User: The target is a putative hydrolase from Streptococcus.

Target sequence: MKILQEARDFVYAELKDEMSGHDWWHIVRVTNIAVEIAKQERADVFICELAALLHDIADGKLNESEEVGLQKVEQWLQNHQASEAEIAHVLEIVSTMSFKGDHQQKNISTLEGKIVQDADRLERLE

Starting minibinder: QKEDKIRLAKKIDKLFRELGVDDEEIKKEFKEGKKEFKEEAKNNEKDNKGFVKLIRIAAKLLREKQ

Backbone model:
Amino acid sequence: MKILQEARDFVYAELKDEMSGHDWWHIVRVTNIAVEIAKQERADVFICELAALLHDIADGKLNESEEVGLQKVEQWLQNHQASEAEIAHVLEIVSTMSFKGDHQQKNISTLEGKIVQDADRLERLE
Amino acid sequence: QKEDKIRLAKKIDKLFRELGVDDEEIKKEFKEGKKEFKEEAKNNEKDNKGFVKLIRIAAKLLREKQ
Repeated sequence: MKILQEARDFVYAELKDEMSGHDWWHIVRVTNIAVEIAKQERADVFICELAALLHDIADGKLNESEEVGLQKVEQWLQNHQASEAEIAHVLEIVSTMSFKGDHQQKNISTLEGKIVQDADRLERLE
Repeated sequence: QKEDKIRLAKKIDKLFRELGVDDEEIKKEFKEGKKEFKEEAKNNEKDNKGFVKLIRIAAKLLREKQ
């Protein structure tokens, strides 16, 4: 639970000035949607919430590259004592969500990853 | 929040109509999801079975159309 509040504080600080706060409210809505789905489908709510919170940190607009952004997420998780398994899972989810450009999609291998991706795609409608 | 769910459900309904789905089983499932969501929203239910069903159907259709 403490790591989730720390993630909220971290992401808010990173995104609050972008688009007059619109990026932060996107995160809030995606996270709420992902948590609702995870509860209904009995997925790992913690992984879904954590990945949803962090998913835009890796965005190239905030970093020199997506890879630098993913390293930032990894380092943050390590510094906040997420387990190796949790870090690997969250990074898999975040990396597949930060896909840019064309029709190619990376296959998401976990229920939690599909949940967060679905929440993000649907929140972005219109 | 309830208002956010209703807003998203309306967007999903619009998307579903625009996609022109002709699979009768999918159309039936979507209609039942909408009915379930309406009851959940009306009764302020914590169970989100209908809401989740709508989201998962829409997401699947978007993946198939890409």

All structures and outcomes here are computed predictions, not measurements, and real binding may differ.

How does A58Y+R63Y affect the thermodynamic favourability of binding?

Reply: Predicted favourability drops sharply. R63 loses its salt bridge to target D118, and tyrosine may be too bulky where A58 grazes target L122. The variant has no reliable pose, so the cause is uncertain.

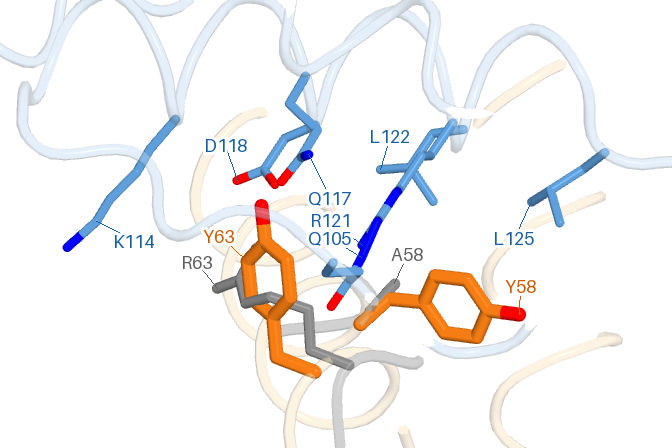
A58Y+R63Y overlaid on the parent pose near target D118 and L122, with old side chains gray, new ones orange and target residues blue. Here and below, any dashes link polar atoms that lie close in one sampled model; the description keeps to bonds found in a majority of the models.

User: How does binding shift, if at all, with K14I+D47A?

Reply: It shifts far downward in the prediction. K14 pairs with target E126, while D47 brushes target Q40. Removing these charges may cost polar contacts, but the variant cannot be placed with confidence.

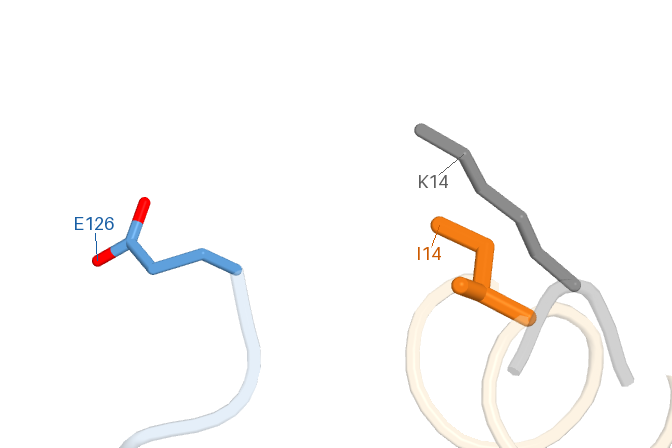
K14I beside target E126.

User: My colleague thinks I12Y+R63I binds more poorly than the parent sequence. Is that true?

Reply: Yes, predicted binding is much weaker, with no dependable pose. Isoleucine cannot replace R63's salt bridge to target D118, and tyrosine may crowd the spot where I12 skims target L122 and L125.

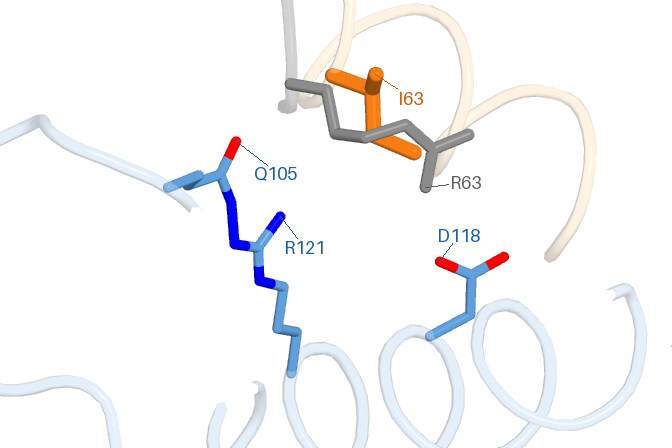
R63I overlaid on the parent pose near target D118 and R121.

User: What does A41V+A59L do to favourability?

Reply: It goes up in the prediction, and this variant becomes the parent sequence. A59 rests against target D118; leucine also reaches target L122, plausibly burying more hydrophobic surface. Binder R7 and L62 gain packing against target R29 and L125, respectively. Position 41 makes no lasting target contact either way, though it could contribute indirectly.

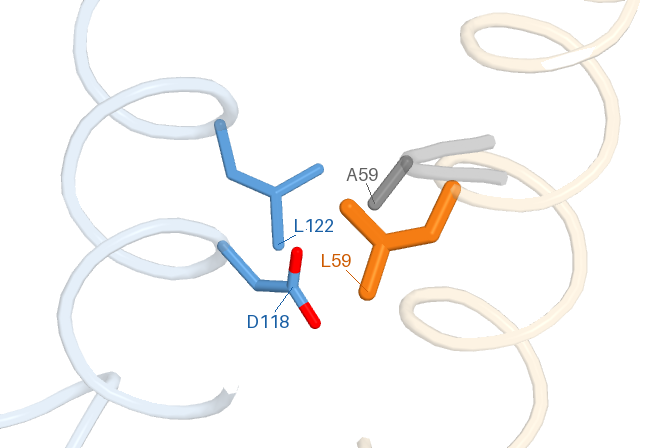
A59L beside target D118 and L122.

User: Does binding shift with K49G+A58I?

Reply: It is predicted to shift downward. Positions 49 and 58 still only graze target Q40 and L122, while binder L62 loses its packing against target L125. Glycine may loosen the third helix, or isoleucine may disturb its seating.

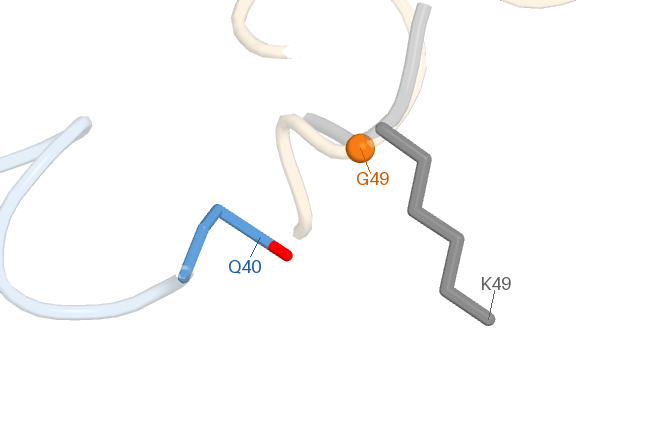
K49G beside target Q40.

User: Is my colleague right that K49Y+I55V weakens binding?

Reply: Yes, modelled binding is far weaker. Y49, like lysine, hardly meets target Q40, and binder D47 loses its hydrogen bond to that residue. V55 keeps isoleucine's contacts with target I37 and L122, but may fill this hydrophobic patch less fully.

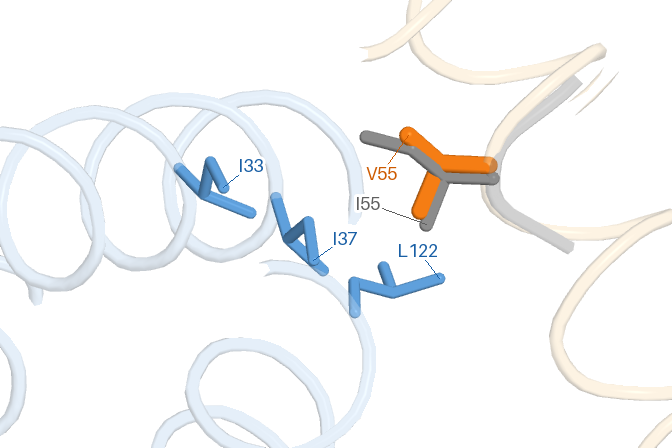
I55V among target I33, I37 and L122.

User: How is favourability affected by Q1L+K14E?

Reply: It is expected to fall steeply. Position 1 loses a faint contact with target E36, and position 14 its now marginal one with target E126. Such small losses explain little, although E14 might be repelled by that acidic target residue.

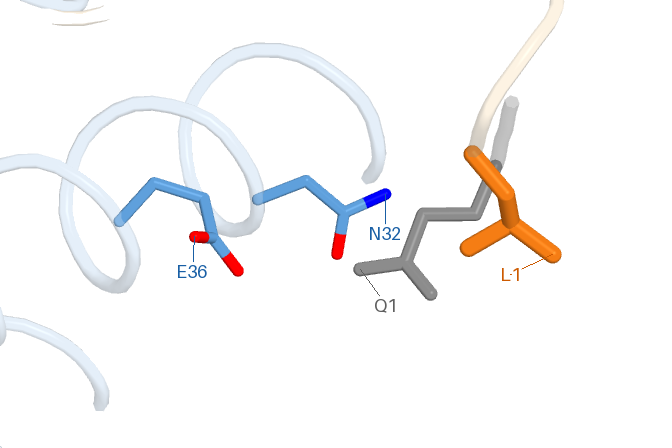
Q1L near target N32 and E36.

User: Can you tell me how binding shifts with Q1Y+L62K?

Reply: Predicted binding shifts far downward, leaving no trustworthy pose. Q1 only brushes target N32 and E36, whereas L62 lies against target L125, a hydrophobic partner that probably suits charged lysine poorly.

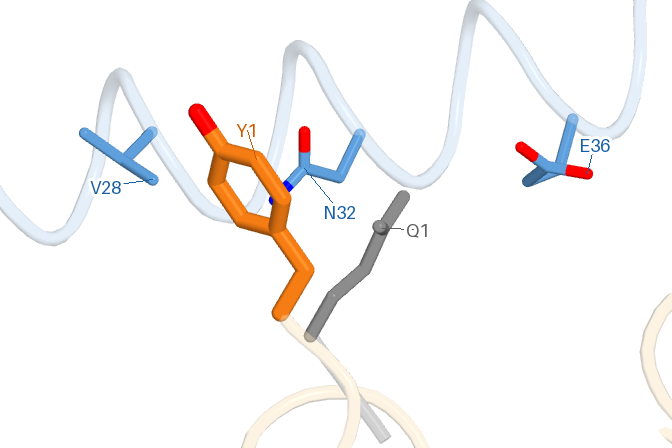
Q1Y near target V28, N32 and E36.

User: My colleague expects K5N+L8S to bind less well than the parent sequence. Do you agree?

Reply: Yes, it is predicted to bind less well. L8 nestles against target I33 and L122, while serine merely grazes I33. N5 adds a hydrogen bond to target N32 where K5 has no stable contact, and binder K11 gains a salt bridge to target E123. These gains apparently cannot offset the lost packing, which includes binder L59 against target L122.

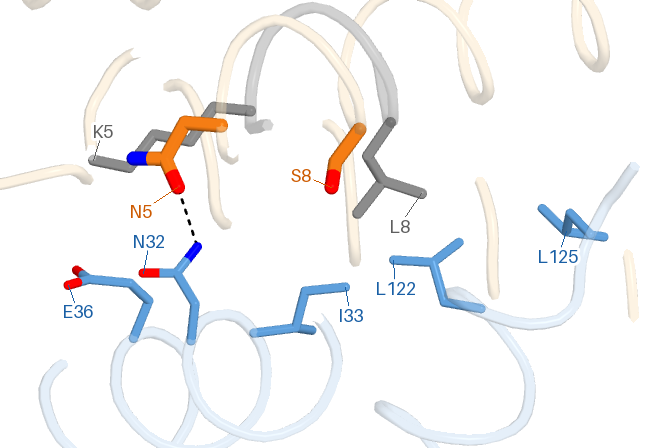
K5N+L8S near target N32, I33 and L122.

User: What happens to favourability with Q1Y+L59R?

Reply: It is essentially unaffected in the prediction, so the parent sequence stays. Y1 turns a light touch on target N32 into packing and a backbone hydrogen bond. R59 trades target L122 for I37 and forms salt bridges with target E41 and D118. Meanwhile, binder I55 loses target L122 and binder R56 loses target E41, so gains and losses may cancel.

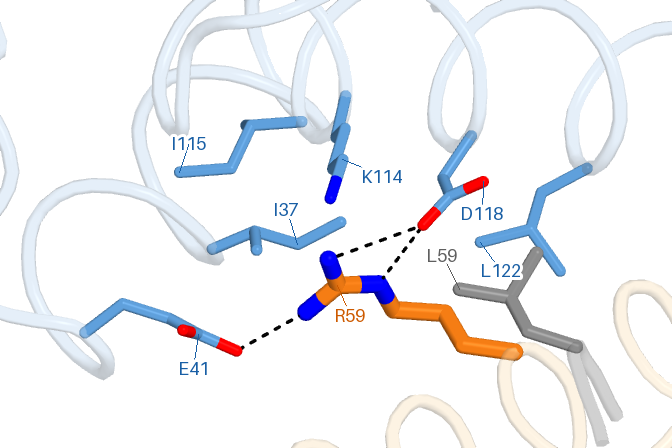
L59R among target I37, E41, D118 and L122.

User: Which way, if any, does F51Y+L62M shift binding?

Reply: Upward, by prediction, making this the parent sequence. Y51 lies against target E36 as phenylalanine does. Flexible methionine keeps leucine's contact with target L125 and adds target R121. That may explain the gain despite binder D47 losing its hydrogen bond to target Q40, but neither mutation is tested alone.

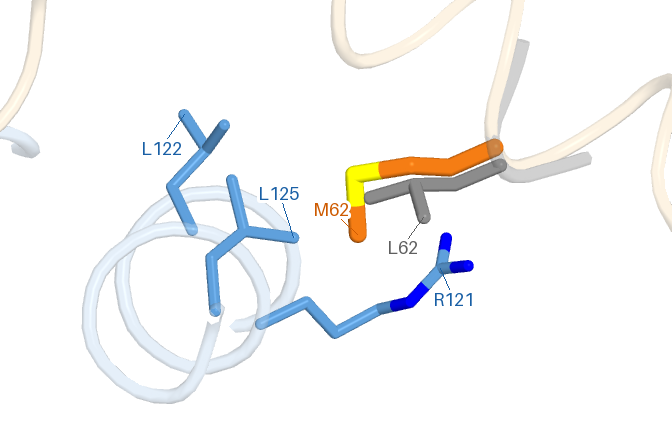
L62M beside target R121, L122 and L125.

User: Does V52Y+R63Y bind more poorly, as my colleague thinks?

Reply: No, predicted binding is stronger, and both mutations carry forward. V52 contacts target E36 and Q40; tyrosine lies along Q40 and E41, hydrogen bonding to the latter. R63 sits near target K114 in the parent sequence, so Y63 may relieve repulsion while hydrogen bonding to target D118. This suggests that the earlier A58Y+R63Y result reflects A58Y or the different surroundings.

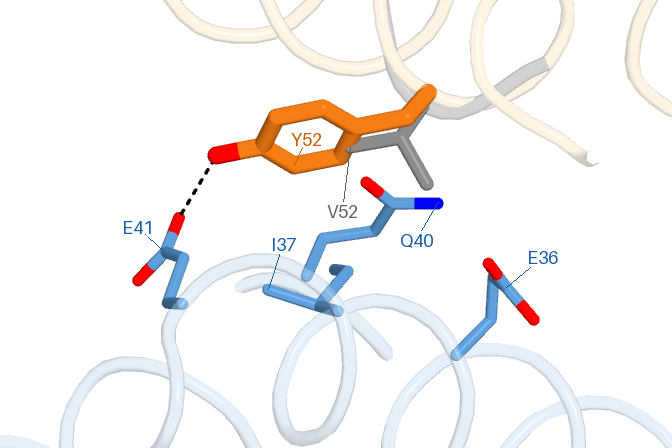
V52Y near target E36, Q40 and E41.

User: How does favourability respond to D4W+K11R?

Reply: Computed favourability goes down sharply. W4 retains aspartate's contact with target R29 and adds target W25. R11 keeps lysine's hold on target L125 and adds a backbone hydrogen bond to target E123, but approaches positively charged target R29. Repulsion there, and binder R7's lost packing against that arginine, may outweigh the additions.

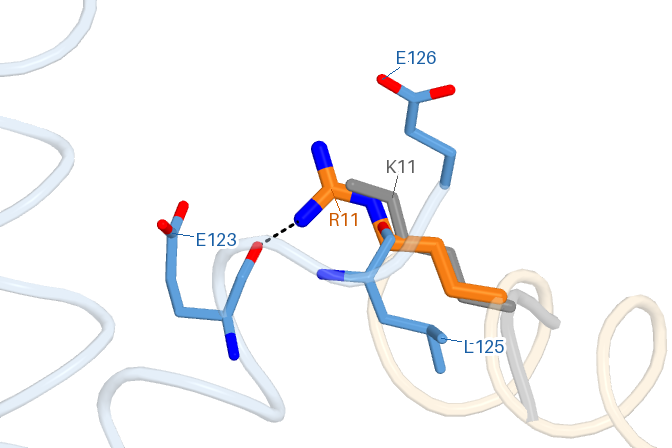
K11R near target E123, L125 and E126.

User: Is there any shift in binding with Y52K+M62L?

Reply: A large downward one is predicted. K52 gains a salt bridge to target E36 but gives up tyrosine's contacts with target E41. L62 retains target L125 without reaching target R121. The new charge pair seems insufficient compensation.

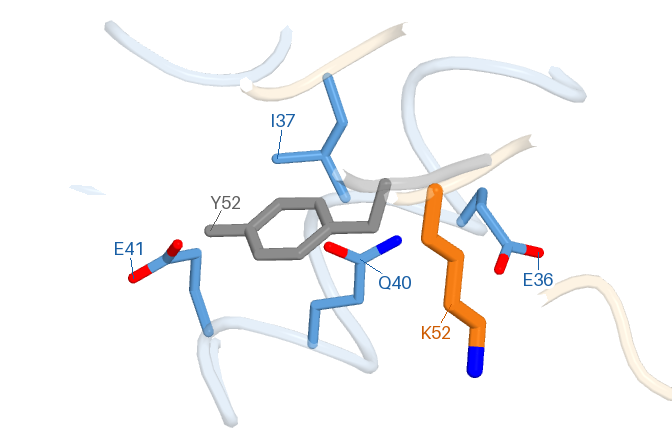
Y52K near target E36, Q40 and E41.

User: My colleague suspects Y51Q+A58N weakens binding. What is your opinion?

Reply: The prediction agrees: binding is far weaker, and the pose is uncertain. Glutamine removes the ring resting on target E36, while asparagine puts a polar group where A58 skims hydrophobic target L122. Either could be responsible.

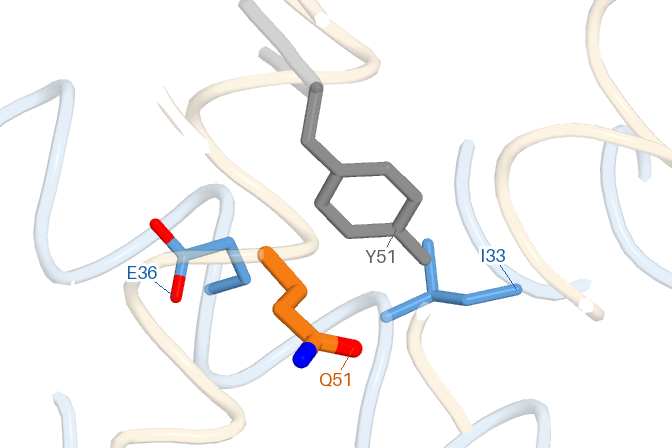
Y51Q overlaid on the parent pose near target I33 and E36.

User: How does Y51D+R56V affect favourability?

Reply: Predicted favourability goes far down, with no reliable placement. Aspartate replaces the ring against target E36 with a like charge, and valine removes a positive charge at the edge of target E41. Both plausibly suit this acidic surface poorly.

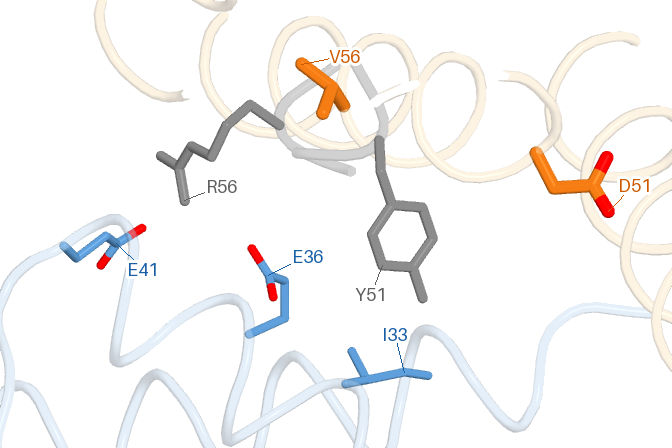
Y51D+R56V overlaid on the parent pose near target I33, E36 and E41.

User: Which design is best overall, and what does this target want?

Reply: The best is A41V+F51Y+V52Y+A59L+L62M+R63Y, with far better predicted binding than the start and a confidently modelled interface.

Final sequence: QKEDKIRLAKKIDKLFRELGVDDEEIKKEFKEGKKEFKEEVKNNEKDNKGYYKLIRIALKLMYEKQ

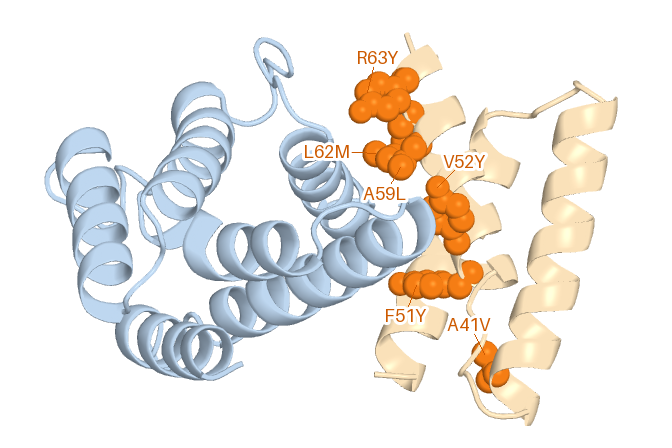
The final complex, with the target pale blue, the binder pale orange and mutated side chains as orange spheres.

The predictions favour a hydrophobic centre, with binder L8, I55, L59 and M62 covering target I33, I37, L122 and L125. Arginine is also tolerated at 59, at least alongside Q1Y. Around that centre, they favour aromatic and hydrogen-bonding side chains facing acidic residues: binder N48 and Y51 at target E36, Y52 at target E41, and Y63 at target D118. On the binder's first helix, D4 and R7 lean on target R29, R7 pairs with target E123, and K11 hydrogen bonds to the backbone of target L125.

Because the mutations come in pairs, individual blame is tentative. Still, the predictions argue against shrinking binder positions 8 or 55, enlarging A58, removing the rings at 51 or 52, charging position 62, or bringing like charges together.